The target was a bacterial O-acetyl-ADP-ribose deacetylase.

Target sequence: MLELIQGDITKVKDVDAIVNAANQTLLGGGGVDGAIHRAAGKELLEECRQLRGCKTGQAKLTKAYNLPCRYIIHTVGPVWQGGGKNEAELLASCYRESLKLAAQHGIRRIAFPSISTGVYHFPVDKAAQIACAEVSSCIQKYPDAFDLIEWVLFDEKTYAAYNRCINKSAR

Starting minibinder sequence: QSPRQLRREFDRLVRALRRRIRRLLARYRGPGHRAIRRRLRRIASRVDFLVEIFDDGGDRPILIRRVRRLLREV

Predicted complex (target, then binder):
């Protein structure tokens, strides 16, 4: 089922995995990425080093360490460059690849941040539309494959954008 | 195991699982079995997604282990 929460993704309980909006190195950064690394502890960085990076639009899985879930799925969203550099498809790929990886590892309850809408400057309304469309497409094709898919969004502007998109999809 | 051997094993497991789900859904058609049918449909949806992932080049040993686990759950 699709849900929307305003809050801190590092505090979410009762999910099998959270998704990290990572950079290509997988070695941490600011924003949600920094918060996840701080909450998970230092062992996460060592596992991430062994992955040797991740391409934009792709995803890789690690343990969650000190987080209250089993796994972290690290996905690398595009940097917004005006829309002519395949950014929409790369963002859609983040959702597809994360859900594929989740299914392979028996993850049934998953929480997403807003990918690429922070320092990567993806316009929030466009990102929300792509996220909702991609997740809704997966649910339509495989209606019971997941028990819970949710977004956990820190700020009110982002929450409102996703809320508009989710309410349209529910119709 | 070779890629072809892994494909054959995956296909064998998926067929066995789908057959078992079909048999159980046919057995539990009555109104008192809604929870069992929902559980079986969840497993069927998960299998369908795993088949797509396998066909798209997903990790074959991981996918085979996942289908084996689903088969034990049925």
């Amino acid at each position: 089922m699709l849900e929307l929460i305003q809050g801190d993704i590092t505090k979410v309980k009762d999910v099998d995995a959270i998704v990290n909006a990572a950079n290509q190195t997988l070695l941490g950064g600011g924003g949600v990425d920094g918060a996840i690394h701080r909450a998970a502890g230092k062992e996460l960085l060592e596992e991430c080093r062994q992955l040797r990076g991740c391409k934009t639009g792709q995803a890789k899985l690690t343990k969650a360490y000190n987080l209250p879930c089993r796994y972290i799925i690290h996905t690398v969203g595009p940097v917004w460059q005006g829309g002519g550099k395949n950014e929409a498809e790369l963002l859609a790929s983040c959702y597809r690849e994360s859900l594929k990886l989740a299914a392979q590892h028996g993850i049934r309850r998953i929480a997403f941040p807003s990918i690429s809408t922070g320092v990567y400057h993806f316009p929030v309304d466009k990102a929300a539309q792509i996220a909702c469309a991609e997740v809704s497409s997966c649910i339509q094709k495989y209606p019971d494959a997941f028990d819970l898919i949710e977004w956990v969004l820190f700020d009110e502007k982002t929450y409102a954008a996703y809320n508009r998109c989710i309410n349209k999809s529910a119709r | 195991q070779s890629p072809r051997q892994l494909r054959r094993e995956f296909d064998r497991l998926v067929r066995a699982l789908r057959r078992r789900i079909r048999r159980l859904l046919a057995r539990y058609r009555g109104p008192g079995h809604r929870a069992i049918r929902r559980r079986l449909r969840r497993i069927a949806s998960r299998v369908d997604f795993l088949v797509e992932i396998f066909d798209d080049g997903g990790d074959r040993p991981i996918l085979i282990r996942r289908v084996r686990r689903l088969l034990r759950e049925v």

All structures and outcomes described here were predicted by computation, and none was measured in an experiment.

The first variant changed binder serine 45 to valine and isoleucine 53 to tryptophan, and was expected to hurt greatly. Both positions lay in the binder's second helix. Ser45 had hydrogen-bonded to the backbone of target Asp144, and Ile53 had rested against target Lys100 and Gln104. Valine lacks a hydroxyl and tryptophan is much bulkier than isoleucine, but the variant could not be placed reliably on the target, so either edit might have been responsible.

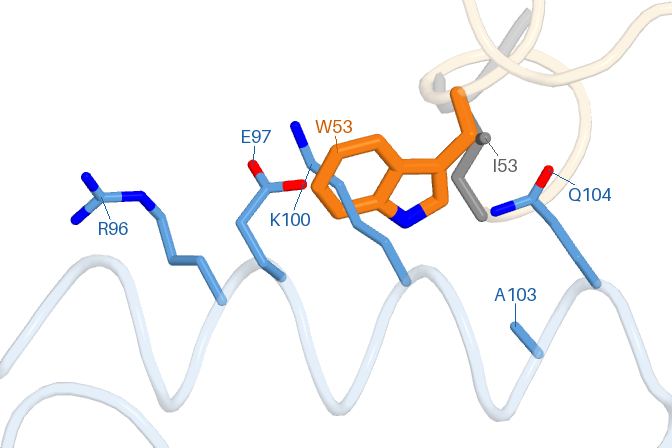
Isoleucine 53 to tryptophan, overlaid on the parent pose near target Lys100, Ala103 and Gln104, with the old side chain gray, the new one orange and target residues blue. Here and below, any dashes link polar atoms that lie close in one sampled model; a bond that most other predictions lack is treated as absent in the text.

Changing arginine 42 to glutamine and glutamate 73 to aspartate was also expected to hurt severely. Binder Arg42 had formed a salt bridge with target Asp147, and Glu73, in the third helix, another with target Arg108. One edit removed a charge and the other shortened its reach, which may explain why no dependable binding mode emerged.

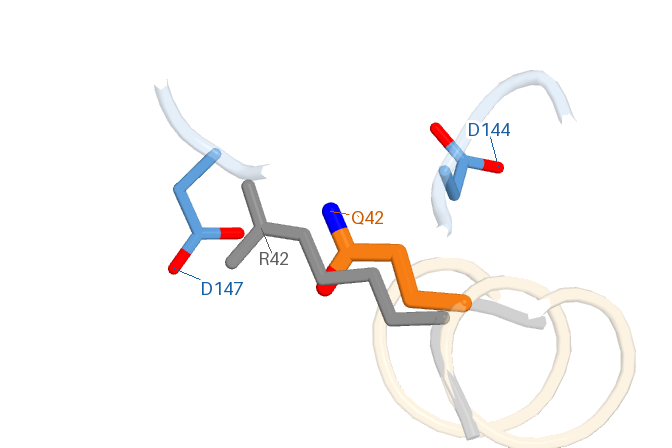
Arginine 42 to glutamine, overlaid on the parent pose beside target Asp144 and Asp147.

Serine 45 to glutamate, with phenylalanine 49 to methionine, was expected to hurt badly. Binder Phe49 had filled a largely hydrophobic patch formed by target Leu99, Lys100, Ala103, Cys138, Tyr142 and Phe146. Flexible methionine may have replaced the flat ring poorly, while glutamate would have brought negative charge close to target Asp144. The placement of the binder became uncertain.

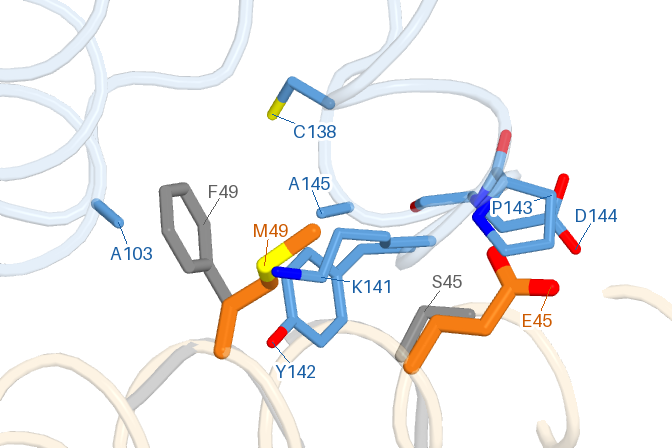
Phenylalanine 49 to methionine and serine 45 to glutamate, overlaid on the parent pose near target Cys138, Tyr142 and Asp144.

The next variant paired arginine 41 to tyrosine with isoleucine 53 to glutamine, and was expected to hurt considerably. Binder Arg41 had only grazed target Asp144, whereas Ile53 had offered a nonpolar surface to target Lys100 and Gln104. A polar amide might suit that surface less well, although the unresolved complex left the two edits inseparable.

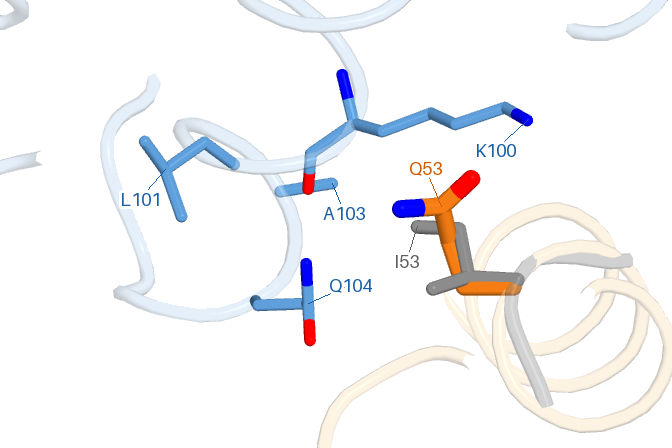
Isoleucine 53 to glutamine, overlaid on the parent pose near target Lys100 and Gln104.

Phenylalanine 49 to alanine and glutamate 52 to arginine were together expected to hurt greatly. Binder Glu52 had made a salt bridge with target Lys141 and a hydrogen bond with Tyr142. Reversing its charge probably introduced repulsion, and alanine would have left most of the hydrophobic patch uncovered. No trustworthy arrangement was found.

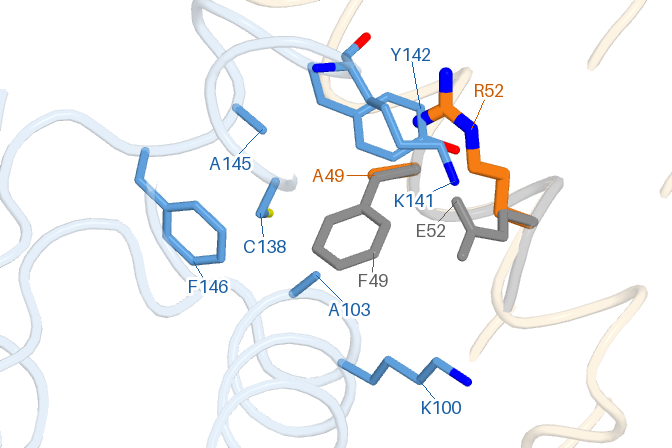
Phenylalanine 49 to alanine and glutamate 52 to arginine, overlaid on the parent pose near target Lys141, Tyr142 and Phe146.

With serine 45 to threonine and glutamate 73 to leucine, the variant was expected to hurt severely, and it had no well-defined position on the target. Threonine kept a hydroxyl but added a methyl group where binder Ser45 had nestled among target Tyr142, Asp144 and Ala145. Leucine could not maintain the salt bridge to target Arg108. Crowding, the lost charge or both could have mattered.

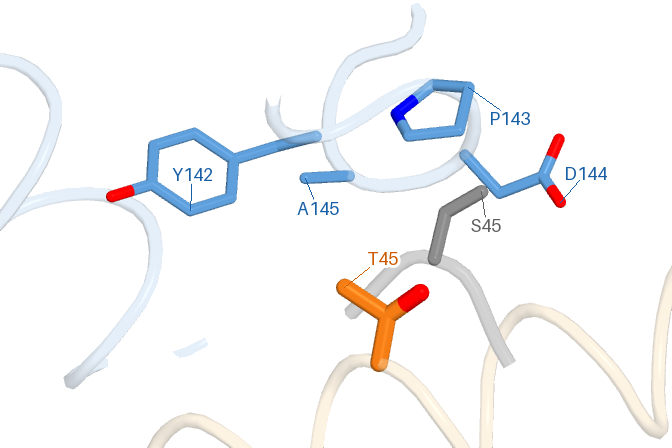
Serine 45 to threonine beside target Tyr142, Asp144 and Ala145.

Three edits followed, alanine 26 to arginine, isoleucine 43 to alanine and arginine 66 to glutamine, and the combination was expected to help greatly. In the third helix, binder Arg66 had simply leaned on target Gly106, whereas Gln66 lay against target Gln104 and hydrogen-bonded to its backbone. A neutral amide plausibly suited this exposed stretch of main chain. Position 26, in the first helix, made no lasting contact before or after, and Ala43 only brushed target Arg108.

Neighbouring binder residues also shifted. Arg42 moved from target Asp144 onto Arg108, despite their like charges, and Arg46 gave up its packing on Ala145 and its salt bridge with Asp147 to settle against Ala103. No single edit could be credited, and all three entered the parent sequence.

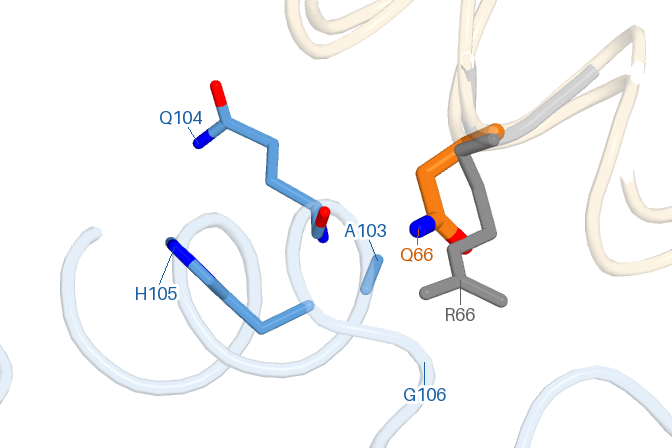
Arginine 66 to glutamine beside target Ala103, Gln104, His105 and Gly106.

Against this new parent sequence, leucine 50 to glutamine, glutamate 52 to aspartate and glycine 58 to asparagine were expected to hurt badly. Binder Gln50 replaced nonpolar packing on target Ala103 with a hydrogen bond to its backbone, perhaps a poor trade for a partly buried position. Asp52 kept its partners, target Lys141 and Tyr142. In the binder's loop, Asn58 lost a faint contact with target Gln104, and elsewhere binder Arg42 left target Arg108.

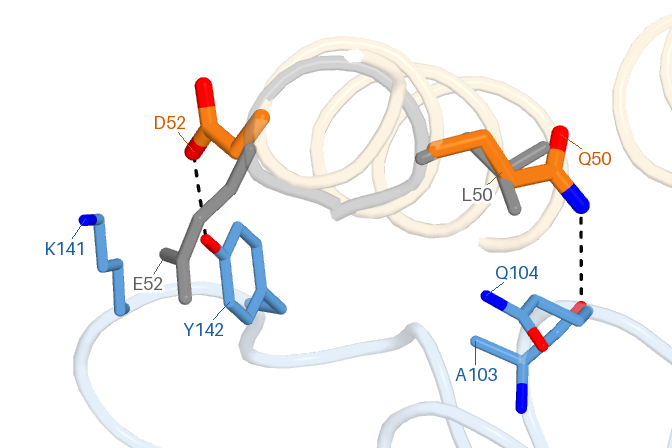
Glutamate 52 to aspartate and leucine 50 to glutamine near target Ala103, Lys141 and Tyr142.

Aspartate 48 to asparagine, phenylalanine 49 to aspartate and aspartate 59 to serine were expected to hurt greatly. Binder Asp48 had lain against target Tyr142, and Asp59 had marginally touched Gln104. The likeliest reason that the binder no longer docked convincingly was the charge placed at position 49, since burying a carboxylate in a hydrophobic patch is costly, but that edit was not isolated.

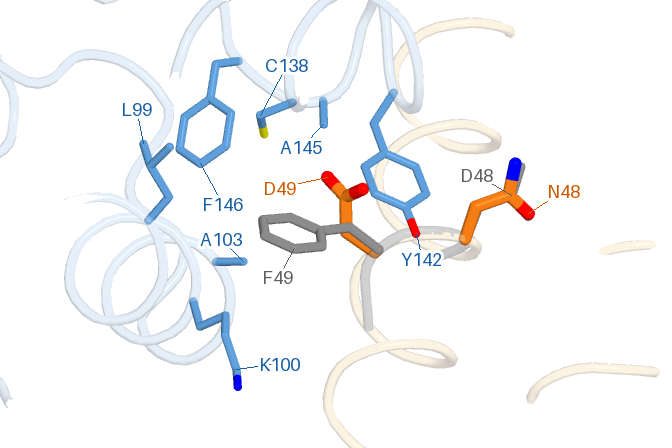
Phenylalanine 49 to aspartate and aspartate 48 to asparagine, overlaid on the parent pose near target Leu99, Tyr142 and Phe146.

A variant carrying alanine 43 to isoleucine, glutamate 52 to aspartate and glutamine 66 to arginine was expected to hurt. Two of these edits restored starting residues. Binder Arg66 returned to target Gly106 without the hydrogen bond to Gln104, and binder Arg42 and Arg46 resumed their original packing. This was consistent with positions 43 or 66 contributing to the earlier gain, although Asp52, with its contacts intact, confounded the comparison.

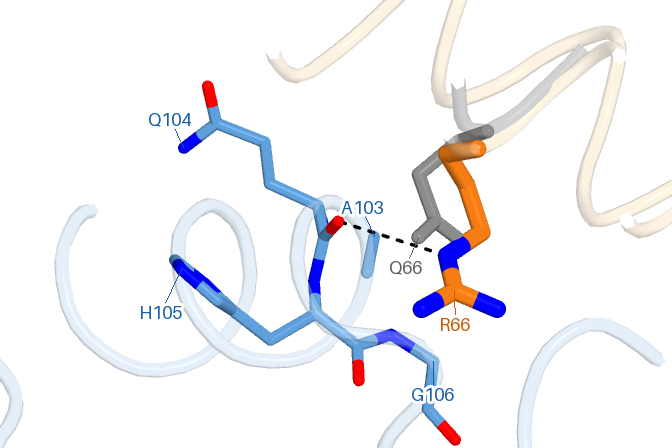
Glutamine 66 to arginine beside target Gln104, His105 and Gly106.

Serine 45 to alanine, combined with aspartate 56 to asparagine, was expected to hurt severely. Both edits were modest in size, yet they removed the hydroxyl near the backbone of target Asp144 and the charge that had paired with target Lys100. The modelled complex became unreliable, suggesting that at least one of these polar interactions was important.

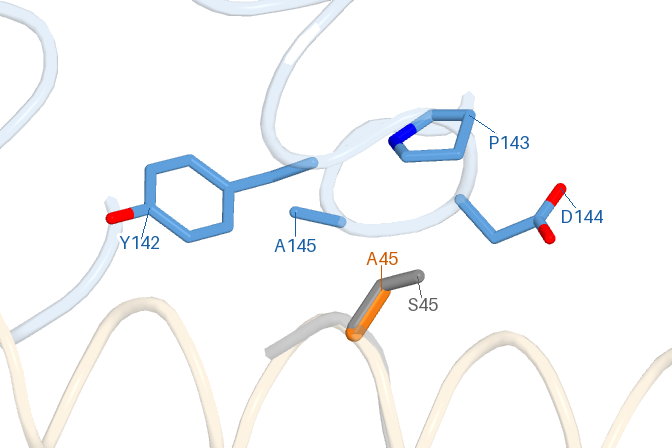
Serine 45 to alanine, overlaid on the parent pose near target Tyr142, Asp144 and Ala145.

Glutamate 52 to aspartate was next paired with leucine 70 to glycine, and the variant was expected to hurt. Binder Asp52 again retained its interactions with target Lys141 and Tyr142, while Gly70 lost only a glancing contact with target Arg108, so the direct contacts explained little. Glycine may have destabilized the third helix, or the shorter acid may have pulled the binder out of position, as binder Arg42 and Arg46 slipped off target Arg108 and Ala103, respectively.

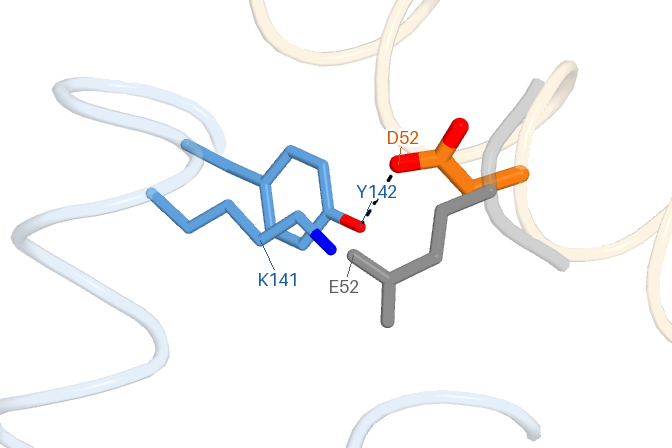
Glutamate 52 to aspartate beside target Lys141 and Tyr142.

Together, serine 45 to valine, arginine 46 to glutamine and glycine 58 to leucine were expected to hurt greatly. Binder Arg46 had hydrogen-bonded to the backbone of target Ala103, Ile107 and Ala145, a network that the shorter glutamine was unlikely to span. The Ser45 hydroxyl was removed as well, and leucine may have restricted the loop. No credible docking remained to distinguish these possibilities.

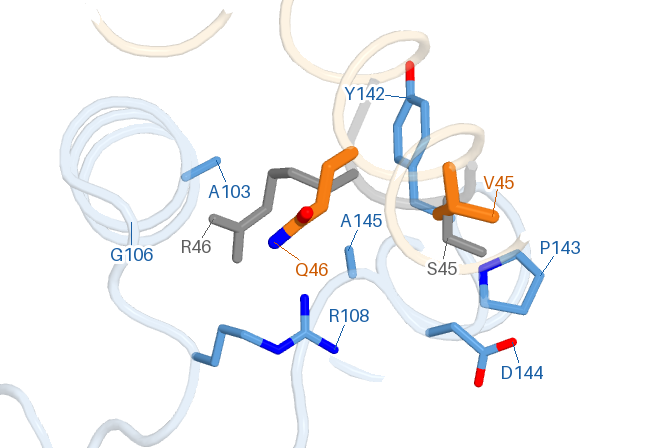
Arginine 46 to glutamine and serine 45 to valine near target Ala103, Arg108, Asp144 and Ala145.

Aspartate 56 to glutamate and isoleucine 62 to leucine were expected to help. Binder Glu56 preserved the salt bridge with target Lys100 on a longer side chain, and in the third helix Leu62 rested on target His105, where isoleucine had met Gln104. Binder Arg46 regained contact with target Ala145, and the backbone of binder Asp59 hydrogen-bonded to target Gln104. Both new residues generally favor helices more than those they replaced, which may have added to the better fit. The pair was carried into the parent sequence.

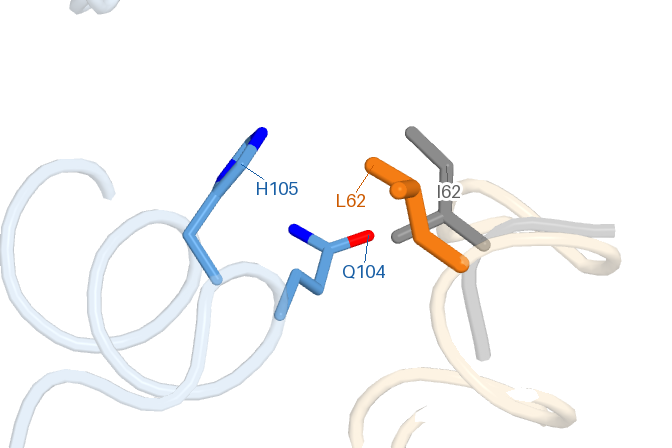
Isoleucine 62 to leucine beside target Gln104 and His105.

The subsequent variant, arginine 38 to lysine with arginine 46 to phenylalanine, was expected to hurt. Binder Phe46 still lay against target Ala103, Arg108 and Ala145, but its ring could not supply the hydrogen bonds to the backbone of Ile107 and Ala145. Lys38 lost only a marginal contact with target Asp147. The missing hydrogen bonds therefore seemed the likelier cause, even though the edit had removed a positive charge near target Arg108.

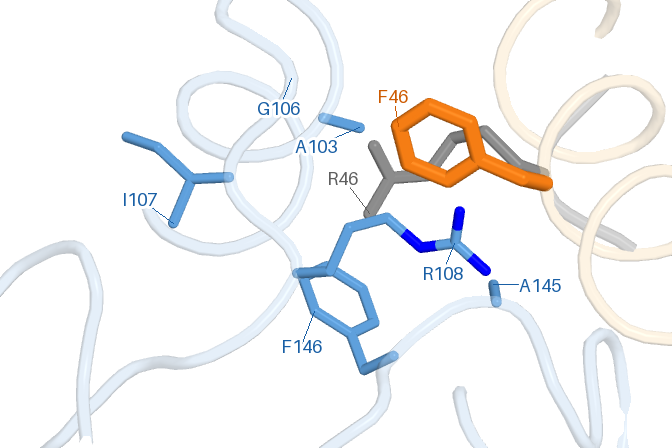
Arginine 46 to phenylalanine near target Ala103, Ile107, Arg108 and Ala145.

Changing aspartate 59 to leucine and glutamine 66 to asparagine was expected to hurt considerably. Binder Leu59 kept the main-chain hydrogen bond to target Gln104. In the current parent sequence, Gln66 had rested on Gln104 and bonded to the backbone of target Gly106, whereas Asn66 bonded to that of Ala103 and Gln104. Binder Arg42 and Arg46 lost their packing on target Arg108 and Ala103, hinting that the shorter amide or the altered loop had shifted the binder.

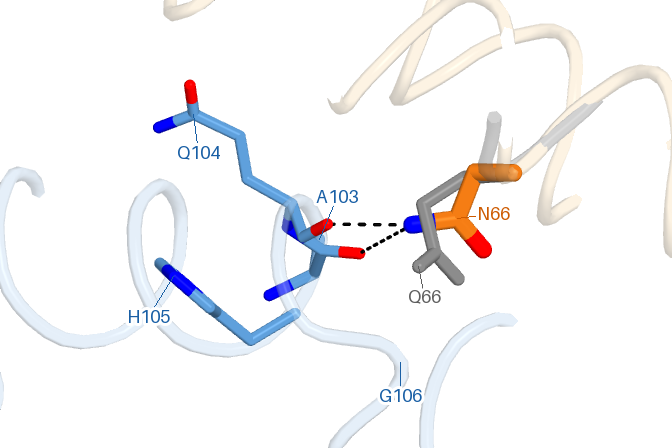
Glutamine 66 to asparagine beside target Ala103, Gln104 and Gly106.

Serine 45 to glycine and leucine 50 to glutamine were expected to hurt badly, and left the binding mode undetermined. Glycine removed the binder side chain that had fitted against target Tyr142, Asp144 and Ala145, and may have loosened the helix. Glutamine again put a polar group where leucine had covered target Ala103.

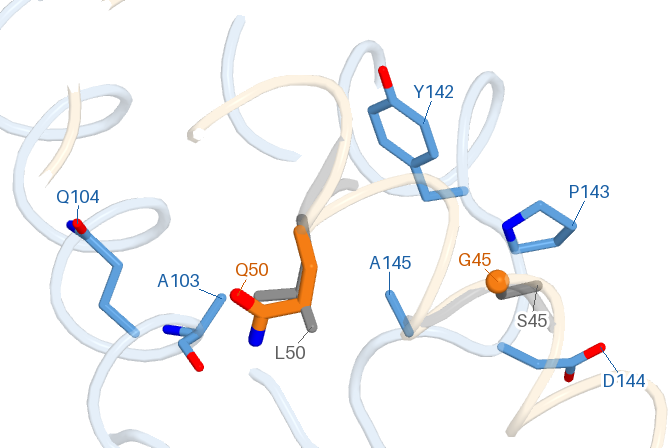
Serine 45 to glycine and leucine 50 to glutamine, overlaid on the parent pose near target Ala103, Tyr142 and Asp144.

Arginine 41 to tyrosine, with leucine 70 to arginine, was expected to hurt greatly. Binder Tyr41 merely skimmed target Asp144, as arginine had, but the binder's new Arg70 brought positive charge close to target Arg108. Repulsion there was a plausible cause, and binder Arg42 and Arg46 once more lost their packing on target Arg108 and Ala103.

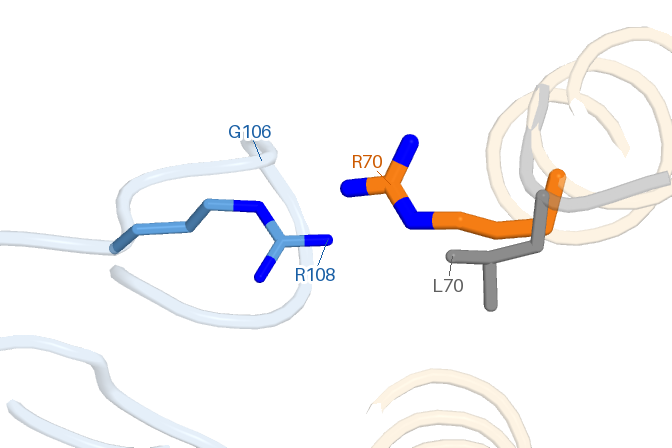
Leucine 70 to arginine near target Gly106 and Arg108.

The best design overall thus combined alanine 26 to arginine, isoleucine 43 to alanine, aspartate 56 to glutamate, isoleucine 62 to leucine and arginine 66 to glutamine. It was predicted to be far better than the starting design, with a confidently modelled interface.

Final sequence: QSPRQLRREFDRLVRALRRRIRRLLRRYRGPGHRAIRRRLRRAASRVDFLVEIFDEGGDRPLLIRQVRRLLREV

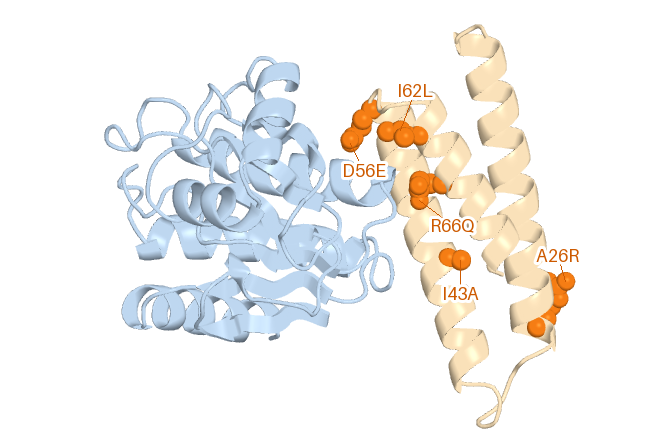
The final complex, with the target pale blue, the binder pale orange and side chains that differ from the start shown as orange spheres.

Although every variant contained several edits, the predictions taken together favored a second helix with a nonpolar center and polar flanks. At the center, they favored phenylalanine at binder position 49 for the patch around target Leu99, Tyr142 and Phe146, supported by Leu50 and Ile53. On one flank were serine at 45, small and able to bond to the backbone of target Asp144, arginine at 46 for further backbone hydrogen bonds, and arginine at 42 opposite target Asp147. On the other, glutamates at 52 and 56 paired with target Lys141 and Lys100. In the third helix, leucine at 62 and glutamine at 66 suited the target segment from Gln104 to Gly106.

The predictions disfavored every tested replacement of binder Ser45 or Phe49, glutamine at 50 or 53, tryptophan at 53, a shortened or reversed charge at 52, a neutralized charge at 56, and arginine at 70 beside target Arg108.